# Minibinder design review: an Acinetobacter DUF4325 protein

The target is a DUF4325 domain-containing protein from Acinetobacter.

Target sequence: MIKVFSLPYGDLASRTLAVPFRQMLETAFIEDKSSIIELDLKAVQSISESYADELFGILVKEFGVETVLDRMKIINADDYVLESIASVIDRRATNFC

Starting binder sequence: MATLEEIEESLKEAAELFKKGELSDEKFDKIVEDMRDFIERKGFKGELKIVKIAKKPYKKSKKSRGIALKFLIFVFEILEYKFNQ

Here is the predicted structure of the unmutated complex.
Amino acid sequence: MIKVFSLPYGDLASRTLAVPFRQMLETAFIEDKSSIIELDLKAVQSISESYADELFGILVKEFGVETVLDRMKIINADDYVLESIASVIDRRATNFC
Amino acid sequence: MATLEEIEESLKEAAELFKKGELSDEKFDKIVEDMRDFIERKGFKGELKIVKIAKKPYKKSKKSRGIALKFLIFVFEILEYKFNQ
């Protein structure tokens, strides 16, 4: 029911390095459409806009903002990392208006 | 002054009212303000853009209002985890 994933330690800056993690989350969204995907960001010290967009923004584009907000749960994230993620989600959500 | 528990109850009620088409702007705005006040009392450094985003663009239509409510619930779950540990 709940699937737990972690992101790597440190400053997440490279869009290219986000791709494998996005693909893991995509698989989790597809494999069990009722699952809650819990993402543990304890190790994340900062996240760039490009990394956040590749990881979360593309998920919003692919699955829709409602599905991402309903099924993804973020834990242990630094306050500024949360703000970056929320900003990316909002930007992608408004781009579908 | 709202506690996290009171905010949770308000969100559950708001979700039910939204399904019925009965969620007022006033009730929605009150929840946003209660969450903002809670975050400020707890010294959350990333601020409140999260809460502002939930309020601003999503009030124009019923679809947008539903997305805004889901965003508030998303933020609430983060707060609950962070502050109930």

Every structure and outcome here is a computed prediction, not a laboratory measurement.

## Helix 4 against target V65 to D70

K70N, in binder helix 4, lowers predicted affinity. In the parent sequence, K70 lies against target E66, L69 and D70 and forms a salt bridge with D70. Asparagine probably lacks both the reach and the charge for this acidic patch, but the variant cannot be placed reliably, so its contacts are unknown.

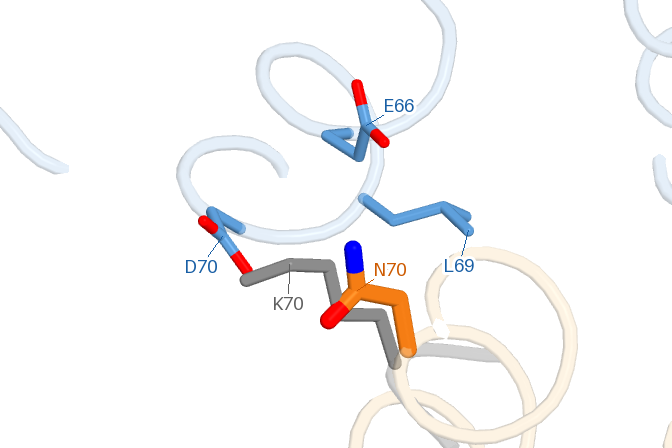
K70N beside target E66, L69 and D70, with the old side chain gray, the new one orange and target residues blue. Here and below, any dashes link polar atoms that lie close in one sampled model; the text follows the consensus of the predictions, so the two can differ.

K70I also underperforms in silico. Its binding geometry is again uncertain. Isoleucine offers hydrocarbon, as the stem of lysine does, but it is shorter, branched and unable to pair with target D70, which may explain the loss.

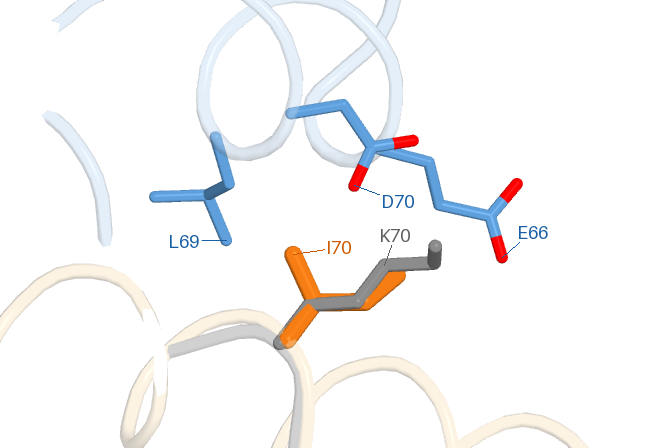
K70I laid onto the parent sequence's pose, with target E66, L69 and D70.

With I67A, the modelled interaction gets weaker. Binder I67 rests on target V65 and E66, and a lone methyl group presumably cannot cover the same surface. No dependable placement of the variant is available to confirm this, and the starting binder remains the parent sequence.

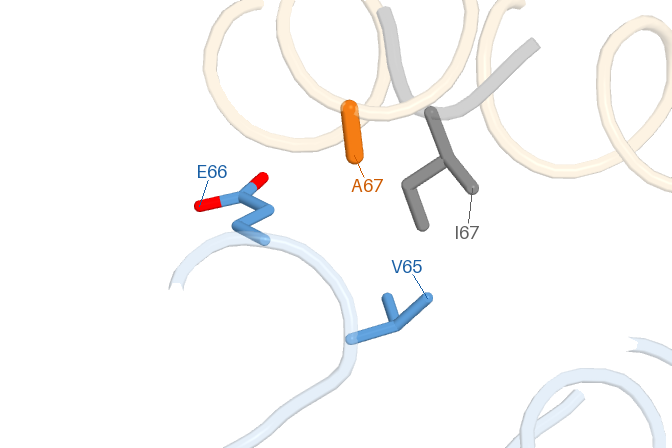
I67A beside target V65 and E66.

## Around target D79

F44I leaves predicted affinity about the same. Binder F44, in a loop, leans on target D79, which isoleucine only grazes. Elsewhere, binder K49 gains a salt bridge to target E83 and binder I53 reaches target A86, while binder Y81 leaves target N76. Either the ring contributes little or these shifts offset its loss.

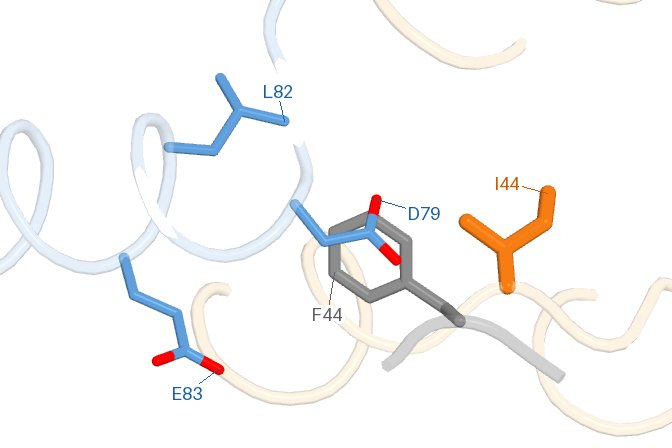
F44I with target D79, L82 and E83.

K82R, in helix 4, performs on a par with the parent sequence in silico. Arginine keeps the positive charge and the salt bridge to target D79, as expected of a conservative substitution. Binder K49 again pairs with target E83, and binder Y81 loses target N76.

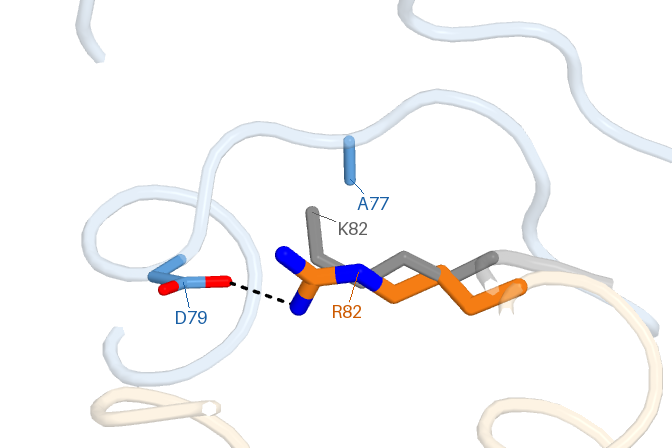
K82R near target A77 and D79.

Predicted affinity also holds steady with K82M. Methionine gives up the salt bridge and finds no lasting partner, while binder I53 picks up target A86. The charge pair with target D79 therefore seems dispensable.

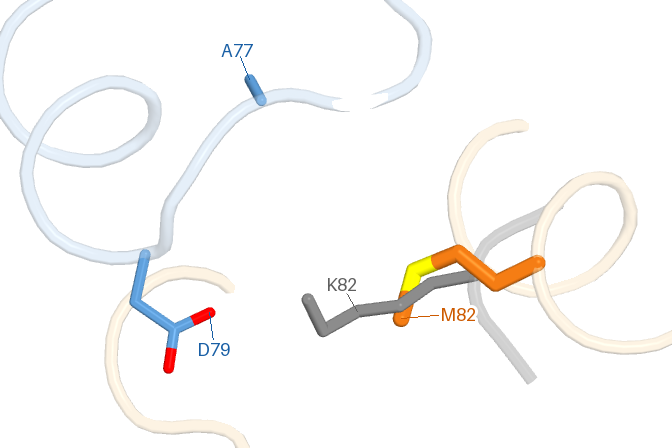
K82M near target A77 and D79.

F44V makes no clear difference to the modelled interaction. Valine hardly reaches target D79, and binder I53 again meets target A86. Both smaller side chains are tolerated, suggesting that position 44 does not need a ring. None of the substitutions at 44 or 82 is carried forward.

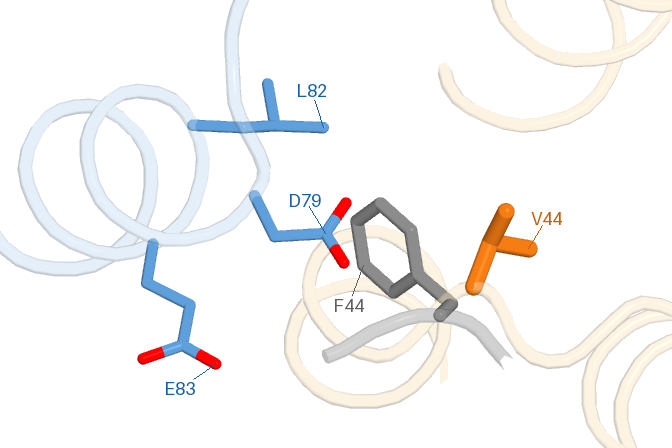
F44V with target D79, L82 and E83.

## Helix 3 along target E83 to D90

K49Y raises predicted affinity. Lysine contacts only target E83, whereas tyrosine spreads across target E83, A86 and S87. Its broad ring plausibly suits this stretch of helix, where the small alanine and serine leave room. Binder I53 also gains target A86, and the salt bridge from binder K82 to target D79 disappears. This design becomes the parent sequence.

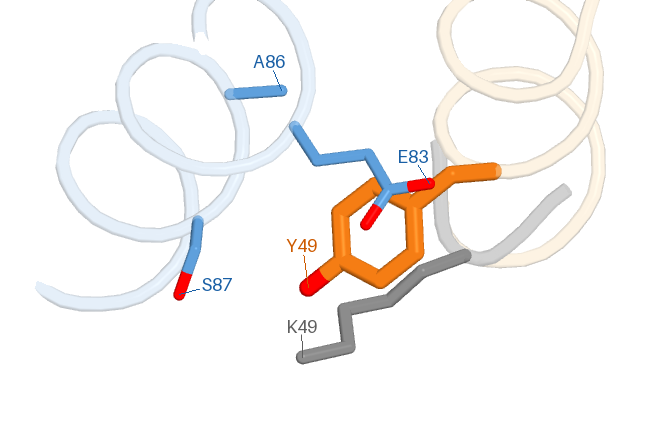
K49Y beside target E83, A86 and S87.

With P57Y, the modelled interaction gets much stronger. Proline makes no consistent target contact, while tyrosine lies against target D90 and hydrogen bonds to both its side chain and its backbone. Replacing proline also restores a backbone NH, which may steady helix 3. Further away, the backbone of binder K45 gains a hydrogen bond to target D79, and binder F71 trades contact with target D90 for V65. The parent sequence is now K49Y+P57Y.

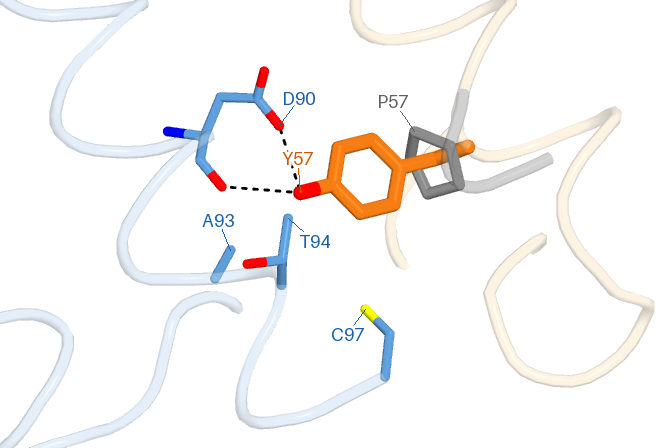
P57Y with target D90, A93, T94 and C97.

## The N-terminal loop and helix 2

T3S leaves predicted affinity essentially unchanged. Neither threonine nor serine engages the target from this binder loop, so the lost methyl group has no evident role at the interface.

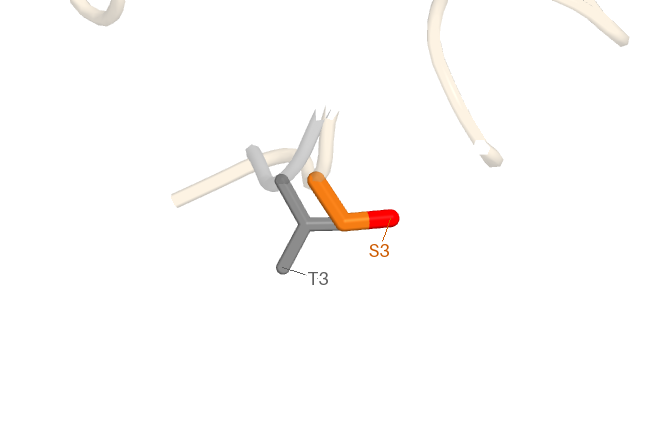
T3S, with no target residue close enough to draw.

E33K matches the parent sequence in silico. The substitution reverses a charge in binder helix 2, but neither side chain has a stable partner on the target.

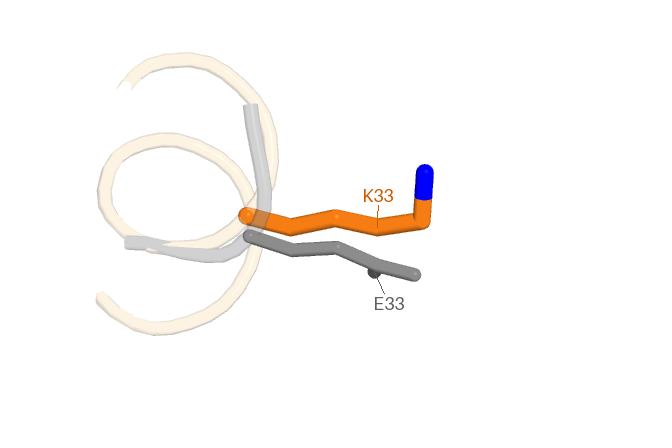
E33K, with no target residue within drawing range.

## Helix 4 across the target's strand and helices

E77N has little effect on predicted affinity. Binder E77 only brushes K73 on the target's strand, and asparagine sits against it more fully. Closer contact may balance the loss of a complementary charge, or both may matter little.

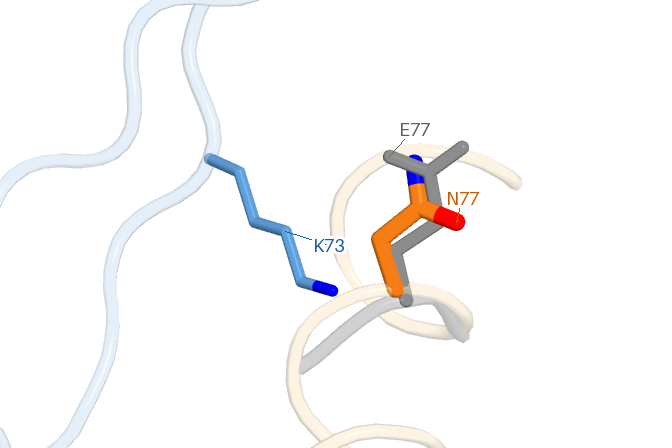
E77N beside target K73.

The modelled interaction is about as strong with I78M. Methionine covers target L82 as isoleucine does, so this hydrophobic contact appears to accept either a branched or a flexible side chain.

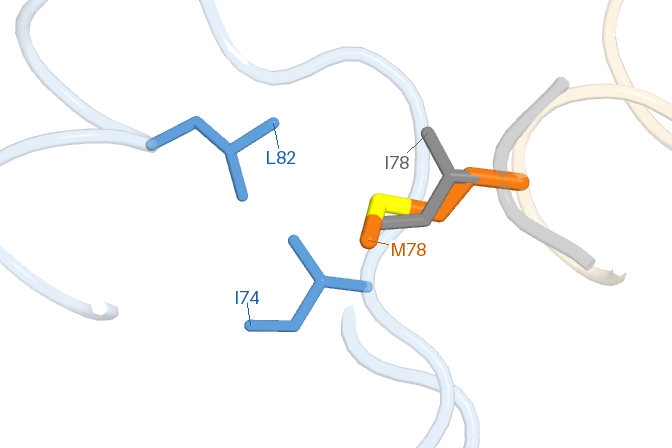
I78M with target I74 and L82.

Predicted affinity falls with K70F. Phenylalanine still touches target E66, L69 and D70, but the salt bridge to D70 is gone, as is the backbone hydrogen bond from binder K45 to target D79. Asparagine, isoleucine and phenylalanine differ widely in size and polarity, yet all lack a positive charge, which is the likeliest common cause of their results.

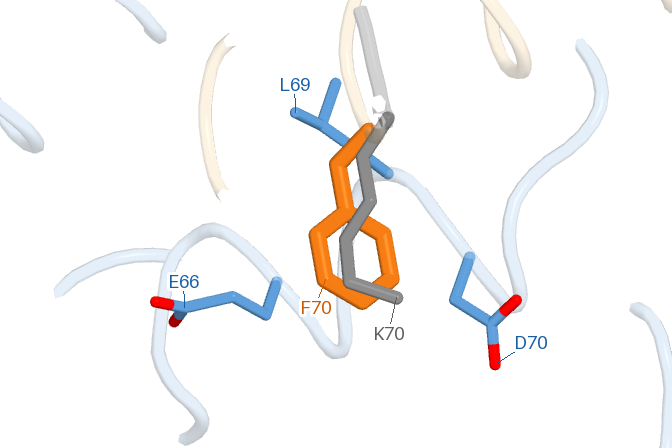
K70F beside target E66, L69 and D70.

## The ends of helix 3, and helix 2

G46N underperforms in silico by a wide margin. Binder G46, near the start of helix 3, hydrogen bonds to target D79 through its backbone. Asparagine instead presses against D79 and bonds to that residue's backbone and to target E83, and binder K82 regains its salt bridge to D79. However, binder K45 loses its backbone bond to D79, and binder E47 comes off target L82. Adding a side chain probably disturbs a close approach that glycine permits, and the new contacts do not compensate.

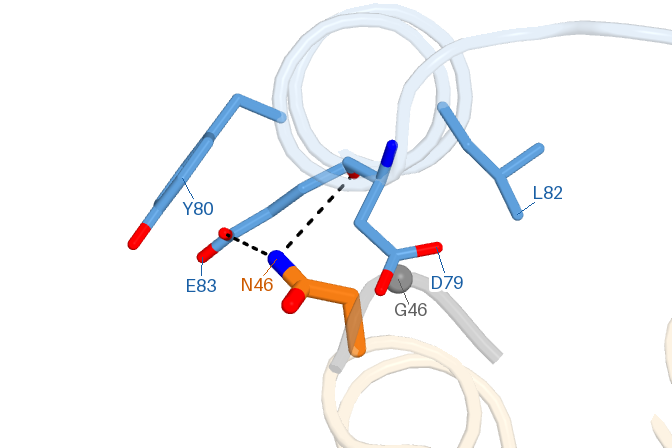
G46N among target D79, Y80, L82 and E83.

With K27F, predicted affinity stays roughly level. Neither residue makes a persistent target contact from helix 2. Binder Y57 gains a hydrogen bond to the backbone of target T94, without apparent benefit.

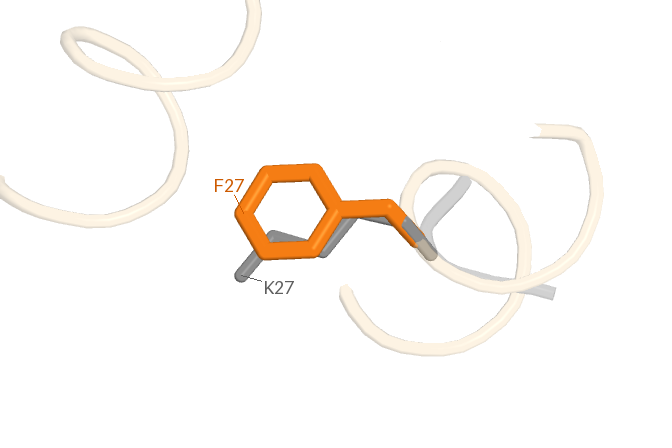
K27F, with no target residue near enough to show.

E47S decreases predicted affinity. Binder E47 sits close to the like-charged target D79, so removing its charge might seem helpful. But it also lies against target L82, which serine scarcely reaches, and that lost packing may outweigh any relief from repulsion. Binder F44 gains contact with target D79 and L82, while binder Y57 stops resting against target D90.

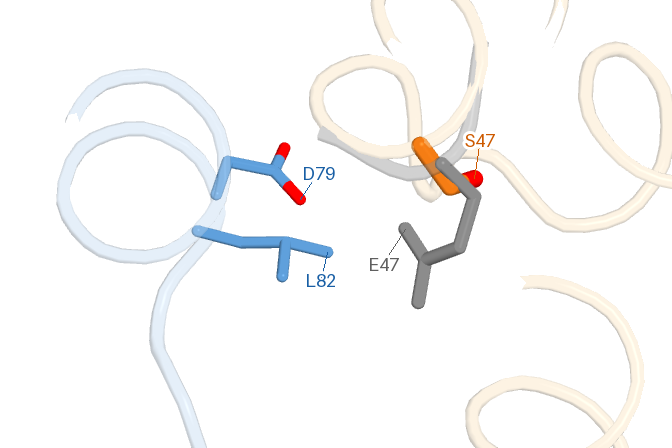
E47S beside target D79 and L82.

Y57N performs about as well as the parent sequence in silico. Asparagine keeps a hydrogen bond to target D90 but loses the ring's packing and the bond to D90's backbone. Binder F71 shifts from target V65 back to D90, binder I67 leaves target E66, and binder K45 loses its bond to target D79. The earlier gain from P57Y may thus owe more to removing proline or bonding to D90 than to the ring itself. Tyrosine stays in the parent sequence.

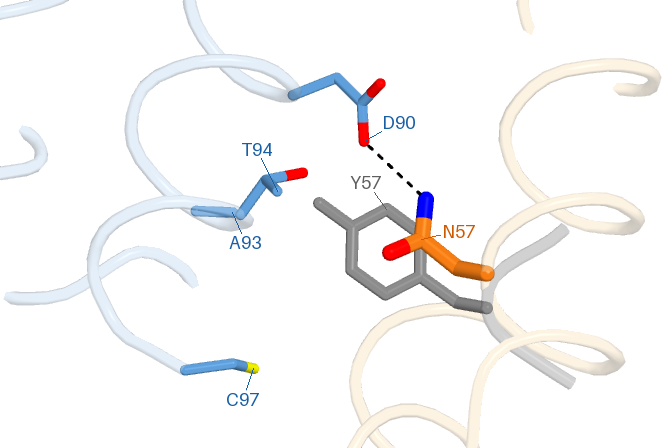
Y57N with target D90, A93, T94 and C97.

## The hydrophobic patch at target V65, L69 and I89

F71G makes the modelled interaction far weaker. Binder F71 spans target V65, L69 and I89, whereas glycine keeps only a marginal contact with L69. The backbone bond from binder K45 to target D79 is also lost. Removing the ring likely leaves a hydrophobic gap, and glycine may loosen helix 4 as well.

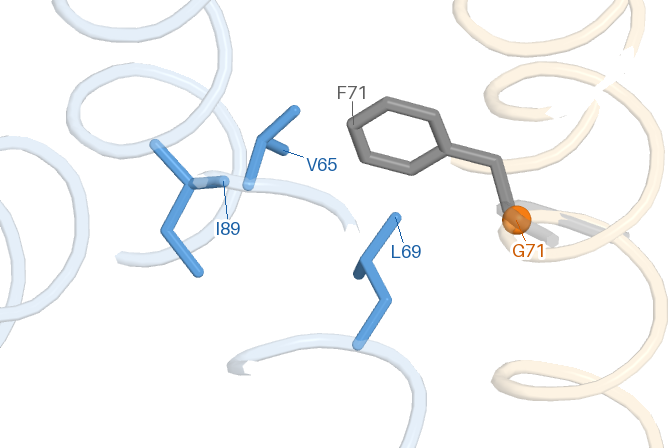
F71G facing target V65, L69 and I89.

## The whole interface

The best design is K49Y+P57Y, with a predicted affinity far above that of the starting binder.

Final sequence: MATLEEIEESLKEAAELFKKGELSDEKFDKIVEDMRDFIERKGFKGELYIVKIAKKYYKKSKKSRGIALKFLIFVFEILEYKFNQ

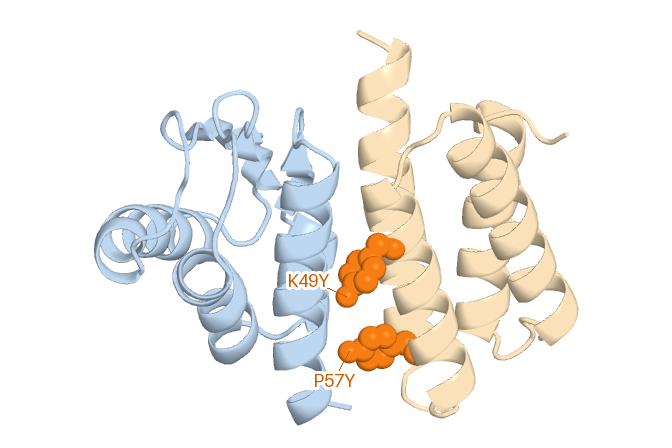
The final complex, with the target pale blue, the binder pale orange and the K49Y+P57Y side chains as orange spheres.

The predictions favor a binder that engages this target through helices 3 and 4. On helix 4, they favor a large hydrophobic side chain at 71 for target V65, L69 and I89, more bulk than alanine at 67, and lysine at 70 opposite target D70. Binder I50, I53, K56, F74 and Y81 also contact the target, but their importance is untested.

On helix 3, the predictions favor glycine at 46 beside target D79, enough length at 47 to reach target L82, and tyrosine at 49 across target E83, A86 and S87. At 57, they favor a hydrogen-bonding partner for target D90, with tyrosine and asparagine performing similarly.

Binder positions 3, 27, 33, 44, 77, 78 and 82 tolerate the substitutions tried without a predicted gain. The modelled results argue against proline at 57, an uncharged residue at 70, shrinking 47, 67 or 71, and crowding position 46, even when that adds hydrogen bonds.